# Shaping a minibinder against a haloacid dehalogenase-like hydrolase

The target was a haloacid dehalogenase-like hydrolase from Flavobacteriaceae. Its site combined an exposed strand edge with a hydrophobic surface bordered by charged helical residues and loops.

Target sequence: MKISFDFDSTLSEPEMQELALKFISKGVDVSVTTSRREKMQGLNFSNEDLFEVTDKLGINRDKVVFTNFNPKYQYLKDFDMHFDDDEVEINDINNFPIKCIGFFFEPKVNTNLEKQY

Starting 75-residue minibinder: GAYILRPLTKDDDGDLRVVRLTFFEDDDGDPKVKVVDSPLDEEADDETETTAPVTPDEFADMVYELGAEAARRYK

Co-folded model of the target and the binder:
């Protein structure tokens, strides 16, 4: 079983970190798949926040996949599950003919999510 | 805090369904999962809702098994 998490607004959140830790404690192979670039042109070390979290969780840094803004489904063919807060990415994963199941993550900070239709 | 996970699944007839898993603590601080299972077309009235006690470990197991079963059934 291989499981993947997006970072921004997903694994950056404590709820998803707790879920990822539960998977790791059960022997699941956990990775990060992010649309970020591996090395960003900009001020400051822009991926330091991501690596601080993966180090804390015990996720090896070579388990971080940088898609450089390419669609994530292209990188997820070997994965069984992926968690992401981006509904477009999740829809693409679920509609593409790969084994990976997309889980759309919604932090329940606002119960009005049920009214968005 | 509380949050929602929303996988896409199939029923026994092969029709697409949306399962919404809400993991939260009730007013007494006890962890619960609310499961809302609906057809992909949310205007249909064929929706079920249940709430049950769940530990964080049991919730992680539920999510794992749901994803593994969904992958076998339609992927």
């Amino acid at each position: 079983m291989k499981i993947s998490f997006d970072f921004d607004s997903t694994l950056s959140e404590p709820e998803m970190q707790e879920l990822a830790l539960k998977f790791i404690s059960k022997g699941v192979d956990v990775s990060v798949t992010t649309s970020r670039r591996e090395k960003m042109q900009g001020l400051n070390f822009s991926n330091e926040d991501l690596f601080e979290v993966t180090d804390k969780l015990g996720i090896n840094r070579d388990k971080v996949v940088f898609t450089n803004f390419n669609p994530k489904y292209q990188y997820l063919k070997d994965f069984d599950m992926h968690f992401d807060d981006d509904e477009v990415e999740i829809n693409d994963i679920n509609n593409f003919p790969i084994k990976c199941i997309g889980f759309f993550f919604e932090p329940k900070v606002n119960t009005n999510l049920e009214k968005q239709y | 805090g509380a949050y929602i996970l929303r996988p896409l699944t199939k029923d026994d007839d092969g029709d697409l369904r949306v399962v919404r898993l809400t993991f939260f603590e009730d007013d007494d601080g006890d962890p619960k999962v609310k499961v809302v299972d609906s057809p992909l077309d949310e205007e249909a009235d064929d929706e079920t809702e249940t709430t049950a006690p769940v530990t964080p470990d049991e919730f992680a197991d539920m999510v794992y098994e749901l994803g593994a079963e969904a992958a076998r059934r339609y992927k």

All structures and binding effects described here were predicted by computation, and none was measured in a laboratory.

Initially, the binder's first strand paired with target F104 and E106. Its helix lay across target F23, F83 and F103, and its terminal K75 reached the target backbone between I93 and C100. Each candidate was compared with the baseline, the best design up to that point.

## The helix and the chain ends

A68W, in the binder's helix, was predicted to impair binding. Alanine had only grazed target M1, whereas tryptophan lay against M1 and D80. A bulky ring beside an acidic group may have been a poor fit despite the added contact, and it was not kept.

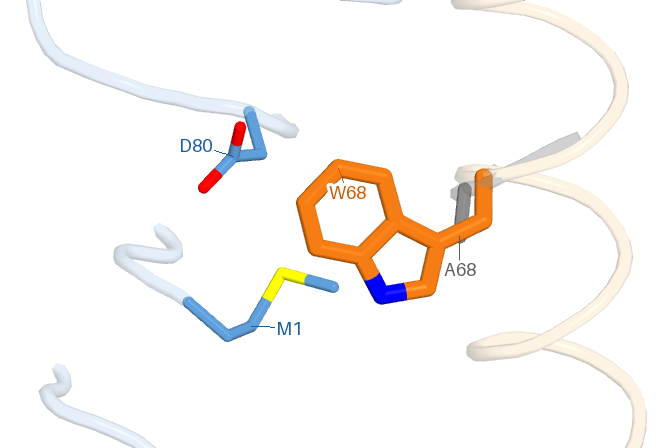
A68W near target M1 and D80, with the old side chain gray, the new one orange and target residues blue. In every panel, a dashed line is a polar contact in that particular model; the description keeps to bonds found in a majority of the models.

G67D+K75I was predicted to destabilize the complex severely. Binder G67 had sat close to target M81, I101 and F103, while K75 had hydrogen-bonded to the backbone of target I93, N94, F96, I98 and C100. The candidate could not be placed reliably, so its contacts were unknown. Aspartate plausibly forced charge into a tight hydrophobic space, and an isoleucine side chain cannot donate hydrogen bonds. Both mutations were dropped.

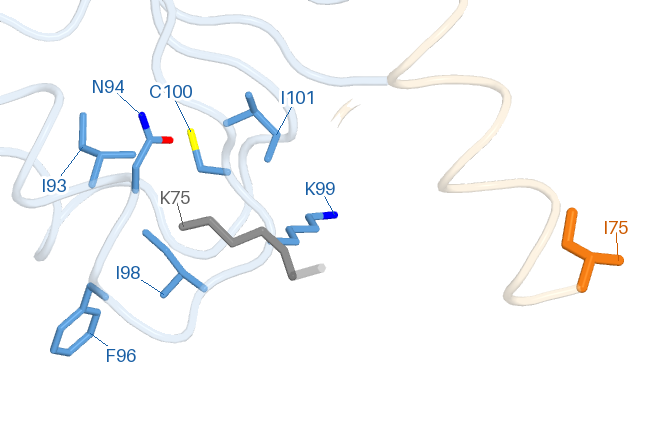
K75I laid onto the earlier pose, with target I93, N94, F96 and I98 through I101.

Y3E+P56L was predicted to impair binding greatly and was discarded. On the first strand, tyrosine had rested against target E15, M16 and F105, but glutamate found no lasting partner, perhaps repelled by E15. In the helix, leucine met target E18 and K22, where proline had only brushed K22. The binder shifted, losing hydrogen bonds from its G1 and A2.

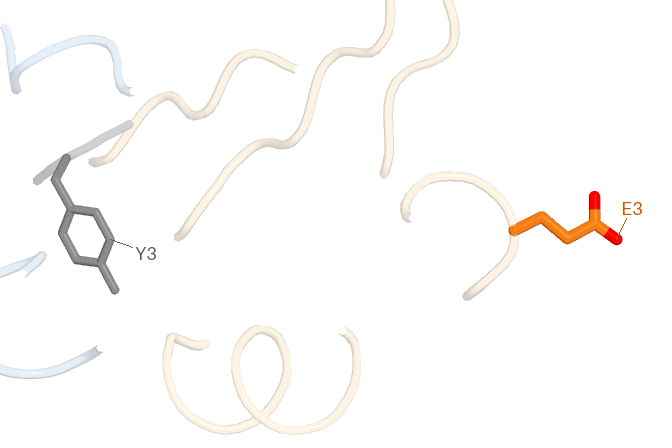
Y3E, with the old binder laid onto the new pose.

## The hydrophobic patch and the target's tail

K34R+Y64L was predicted to stabilize the complex. On the third strand, arginine preserved lysine's salt bridge to target E114. In the helix, tyrosine had touched target M1 and V28, whereas leucine settled against F23 and V28. The smaller side chain may have suited this hydrophobic patch better, although neither mutation was tested alone. The pair entered the baseline.

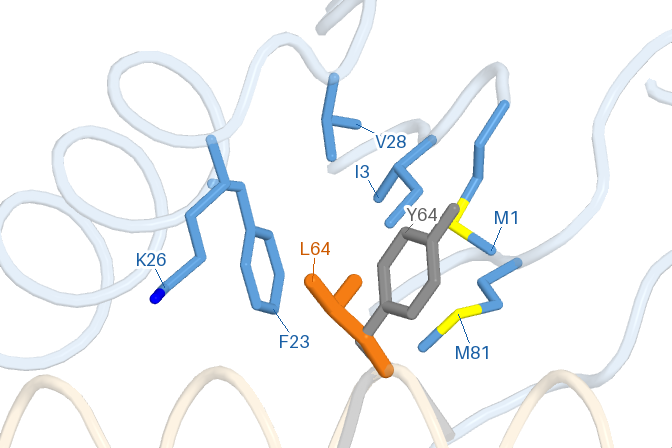
Y64L among target M1, I3, F23, K26, V28 and M81.

T22R, on the second strand, was predicted to improve binding and was also carried forward. Threonine had skimmed target T111 and E114, and arginine only skimmed V109, so direct contact explained little. The benefit may have arisen elsewhere: binder R20 gained a salt bridge to target E106, and binder L8 and L64 reached target I101 and M81, respectively, although binder A2 lost its backbone pairing.

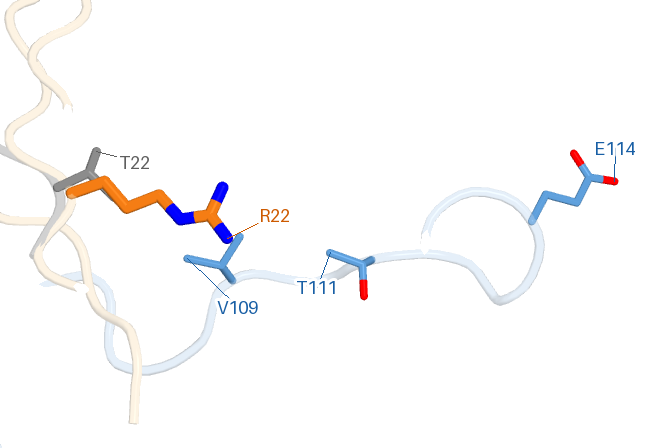
T22R beside target V109, T111 and E114.

## The strand edge and the helix face

With I4H+F59L, predicted binding was greatly impaired, and the baseline stood. Histidine kept isoleucine's backbone pairing with target E106 and its contact with V109, and added a hydrogen bond to E106. In the helix, leucine lost phenylalanine's light touch on target L19. The contacts recently gained by binder L8, R20 and L64 also vanished, but the cost could not be assigned to either mutation.

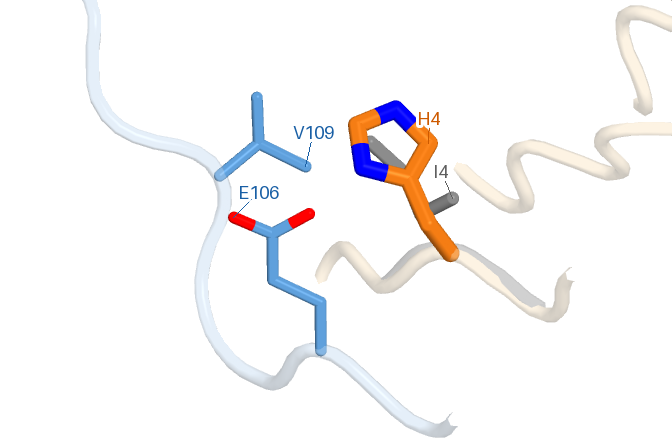
I4H beside target E106 and V109.

L64M+K75Q was predicted to destabilize the complex sharply and was not retained. Methionine kept leucine's contacts with target F23 and V28, exchanging M81 for M1 and K26. Glutamine merely leaned on target K99, without any of lysine's hydrogen bonds to the target backbone. Losing an ammonium group suited to clustered carbonyls was a plausible cause, though methionine may have contributed.

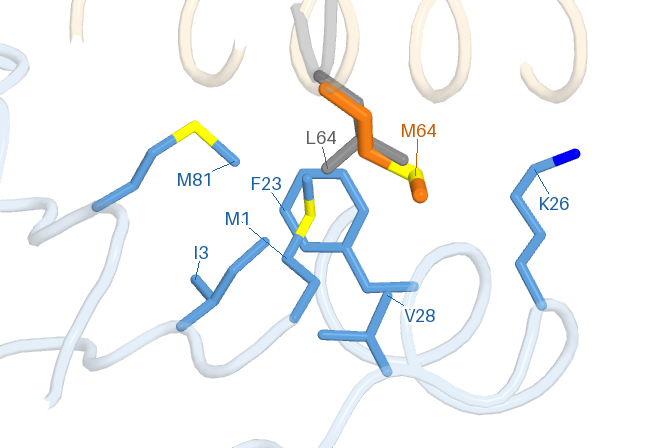
L64M among target M1, I3, F23, K26, V28 and M81.

For L64Y+A68L, the prediction was a large impairment of binding. The restored tyrosine touched target M1, K26 and V28, giving up leucine's contacts with F23 and M81. Binder L68 also met target M1, where alanine had made no steady contact. The binder adopted a different pose, suggesting that enlarging neighboring helical turns crowded this face. Neither mutation was kept.

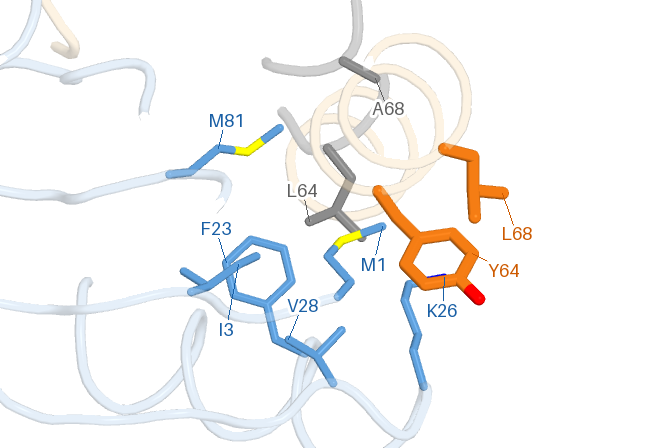
L64Y+A68L with target M1, I3, F23, K26, V28 and M81.

D61N+L66Q, both in the helix, was predicted to destabilize the complex strongly and was set aside. Asparagine reduced the salt bridge with target K26 to a hydrogen bond, and glutamine lost leucine's faint contact with target F103. The pose moved, and binder Y3 left target E15 and M16. Weaker charge pairing and reduced hydrophobicity could both have loosened the helix.

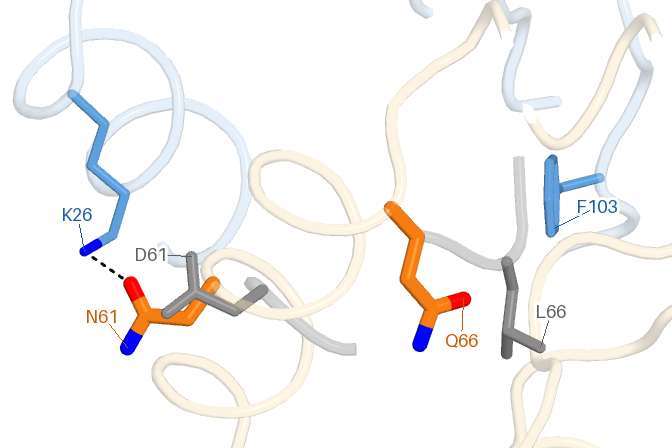
D61N+L66Q with target K26 and F103.

I4E+P7V, on the first strand, was predicted to improve binding. Glutamate kept the backbone bond to target E106 but lost isoleucine's packing and brought like charges together, which hardly explained a gain. Valine lay against target F103 as proline had, and may have helped because it suits a strand better, though it was never tested alone. Binder A2 regained its pairing with target K108 and V109, and binder F59 settled onto target L19. Both mutations joined the baseline.

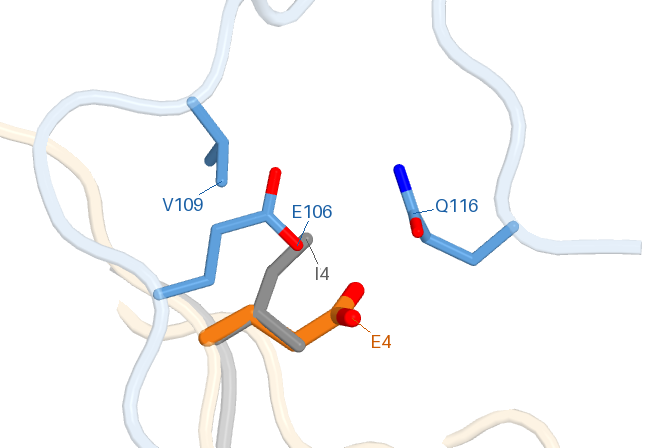
I4E near target E106, V109 and Q116.

## The two ends of the helix

V19I+Y74R left predicted binding about the same and was not adopted. Neither residue at binder position 19, on the second strand, engaged the target steadily. Tyrosine had touched target N94 and I101 and hydrogen-bonded to N95. Arginine kept the I101 contact and bonded to N94 and the backbone of I98 and C100. Meanwhile, binder K75 lost its bonds to target I93 and N94, so gains and losses may have cancelled.

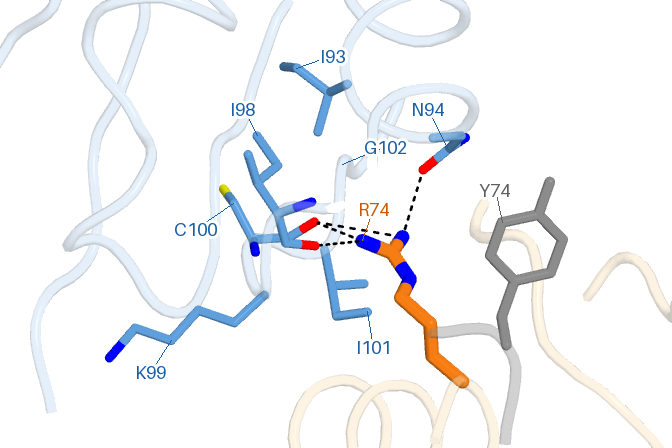
Y74R with target I93, N94 and I98 through G102.

F59L+A60L was predicted to impair binding severely, leaving the baseline in place. Binder L59 scarcely reached target L19, against which phenylalanine had rested. Binder L60 kept alanine's contacts with target K22 and F23 and extended to K26, while binder D61 lost its salt bridge to that lysine. Poorer coverage of L19, crowding near K26 or both could have been responsible.

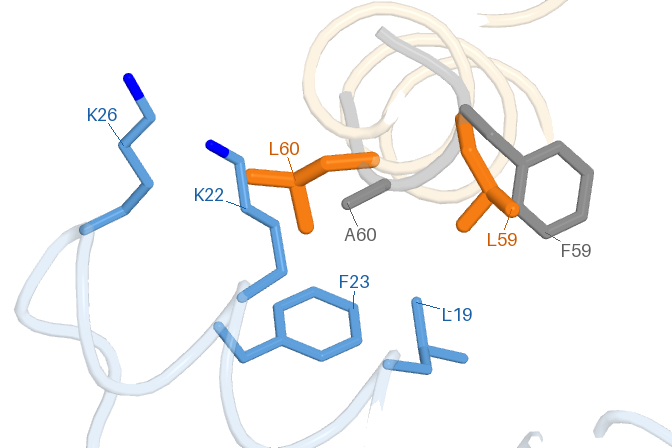
F59L+A60L against target L19, K22, F23 and K26.

## The binder's sheet and the interface rim

P31R, on the third strand, had no appreciable effect on the predicted stability of the complex. Proline had lacked a steady partner, whereas arginine formed a salt bridge with target E18. Such pairs at a rim often yield little, because water competes for both charges. The baseline kept proline.

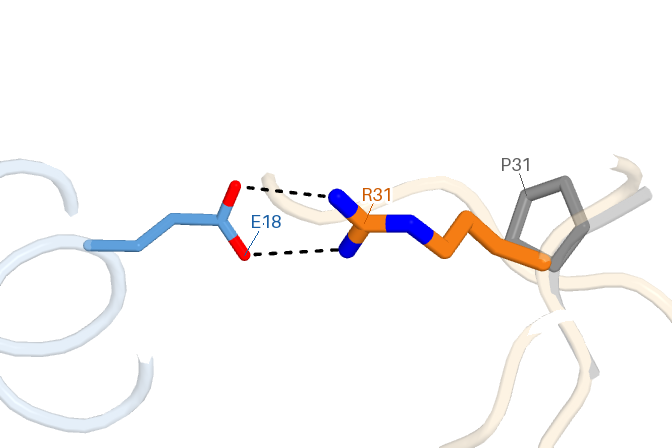
P31R beside target E18.

Y3F+L8P was predicted to leave binding essentially unchanged and was not carried forward. Phenylalanine matched tyrosine's contacts with target E15, M16 and F105, suggesting that the ring mattered more than the hydroxyl. Farther along the first strand, proline rested on target N94, where leucine had only grazed N94 and I101.

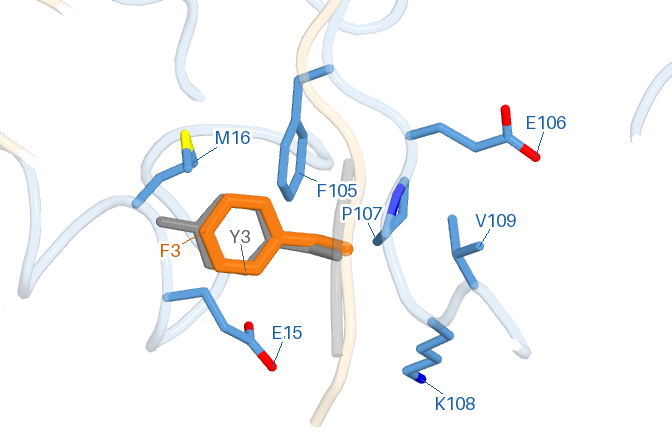
Y3F with target E15, M16 and F105 through V109.

Y3F+E4A likewise made little difference to predicted binding, and the baseline stayed. The ring again held its contacts, while alanine kept the backbone bond to target E106 and removed the neighboring like charge. Binder R20 and R22 gained salt bridges to target E106 and E114, respectively, but binder G1 lost its bond to target E15. Glutamate therefore seemed dispensable at position 4.

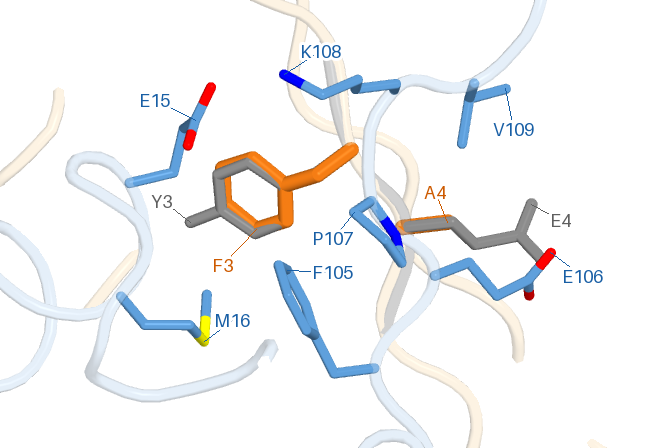
Y3F+E4A with target E15, M16 and F105 through V109.

E47V+E49Q was predicted to be roughly neutral for binding and was not kept. These binder positions, in a loop and the fourth strand, made no lasting target contact before or after, which probably explained why removing their charges mattered so little.

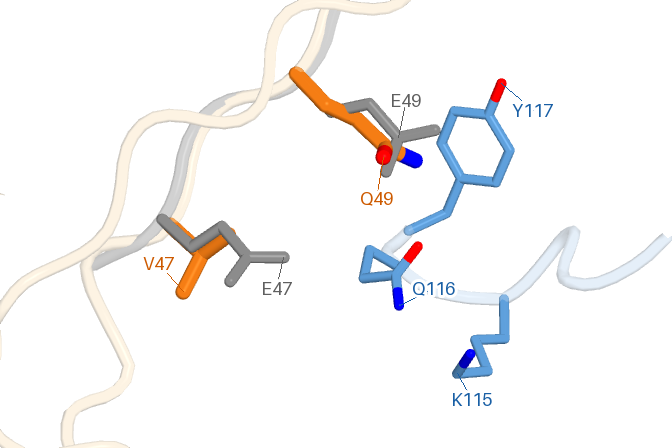
E47V+E49Q with target K115, Q116 and Y117.

## The interface as a whole

The best design carried I4E+P7V+T22R+K34R+Y64L, which together were predicted to improve binding greatly over the start.

Final sequence: GAYELRVLTKDDDGDLRVVRLRFFEDDDGDPKVRVVDSPLDEEADDETETTAPVTPDEFADMVLELGAEAARRYK

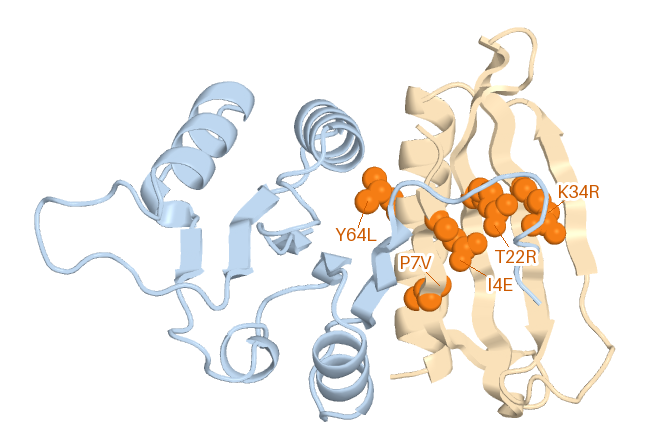
The final complex, with the target pale blue, the binder pale orange and side chains that differ from the start as orange spheres.

The predictions favored a first strand whose backbone paired with target F104, E106, K108 and V109. Along it, an aromatic ring at binder position 3 and leucine at 5 covered target M16 and F105, arginine at 6 paired with target E87, and valine at 7 met target F103. On the next strand, arginine was preferred to threonine at 22, where it ultimately touched target V109 and Q116 and bonded to the backbone of N110.

On the binder's helix, the favored pattern was phenylalanine at 59 against target L19, an acid at 61 facing target K26, and medium-sized aliphatic residues at 63, 64 and 66 over the hydrophobic patch. Small residues at 60, 67 and 68 completed that face, and lysine at 75 tied the chain end to the target backbone.

Most of these preferences were inferred from paired mutations. Within that limit, the predictions argued against crowding the helix face, placing charge against the hydrophobic patch, or removing the binder's rings at 3 and 59 or its charges at 61 and 75. Changing peripheral charges at 31, 47 and 49 offered little.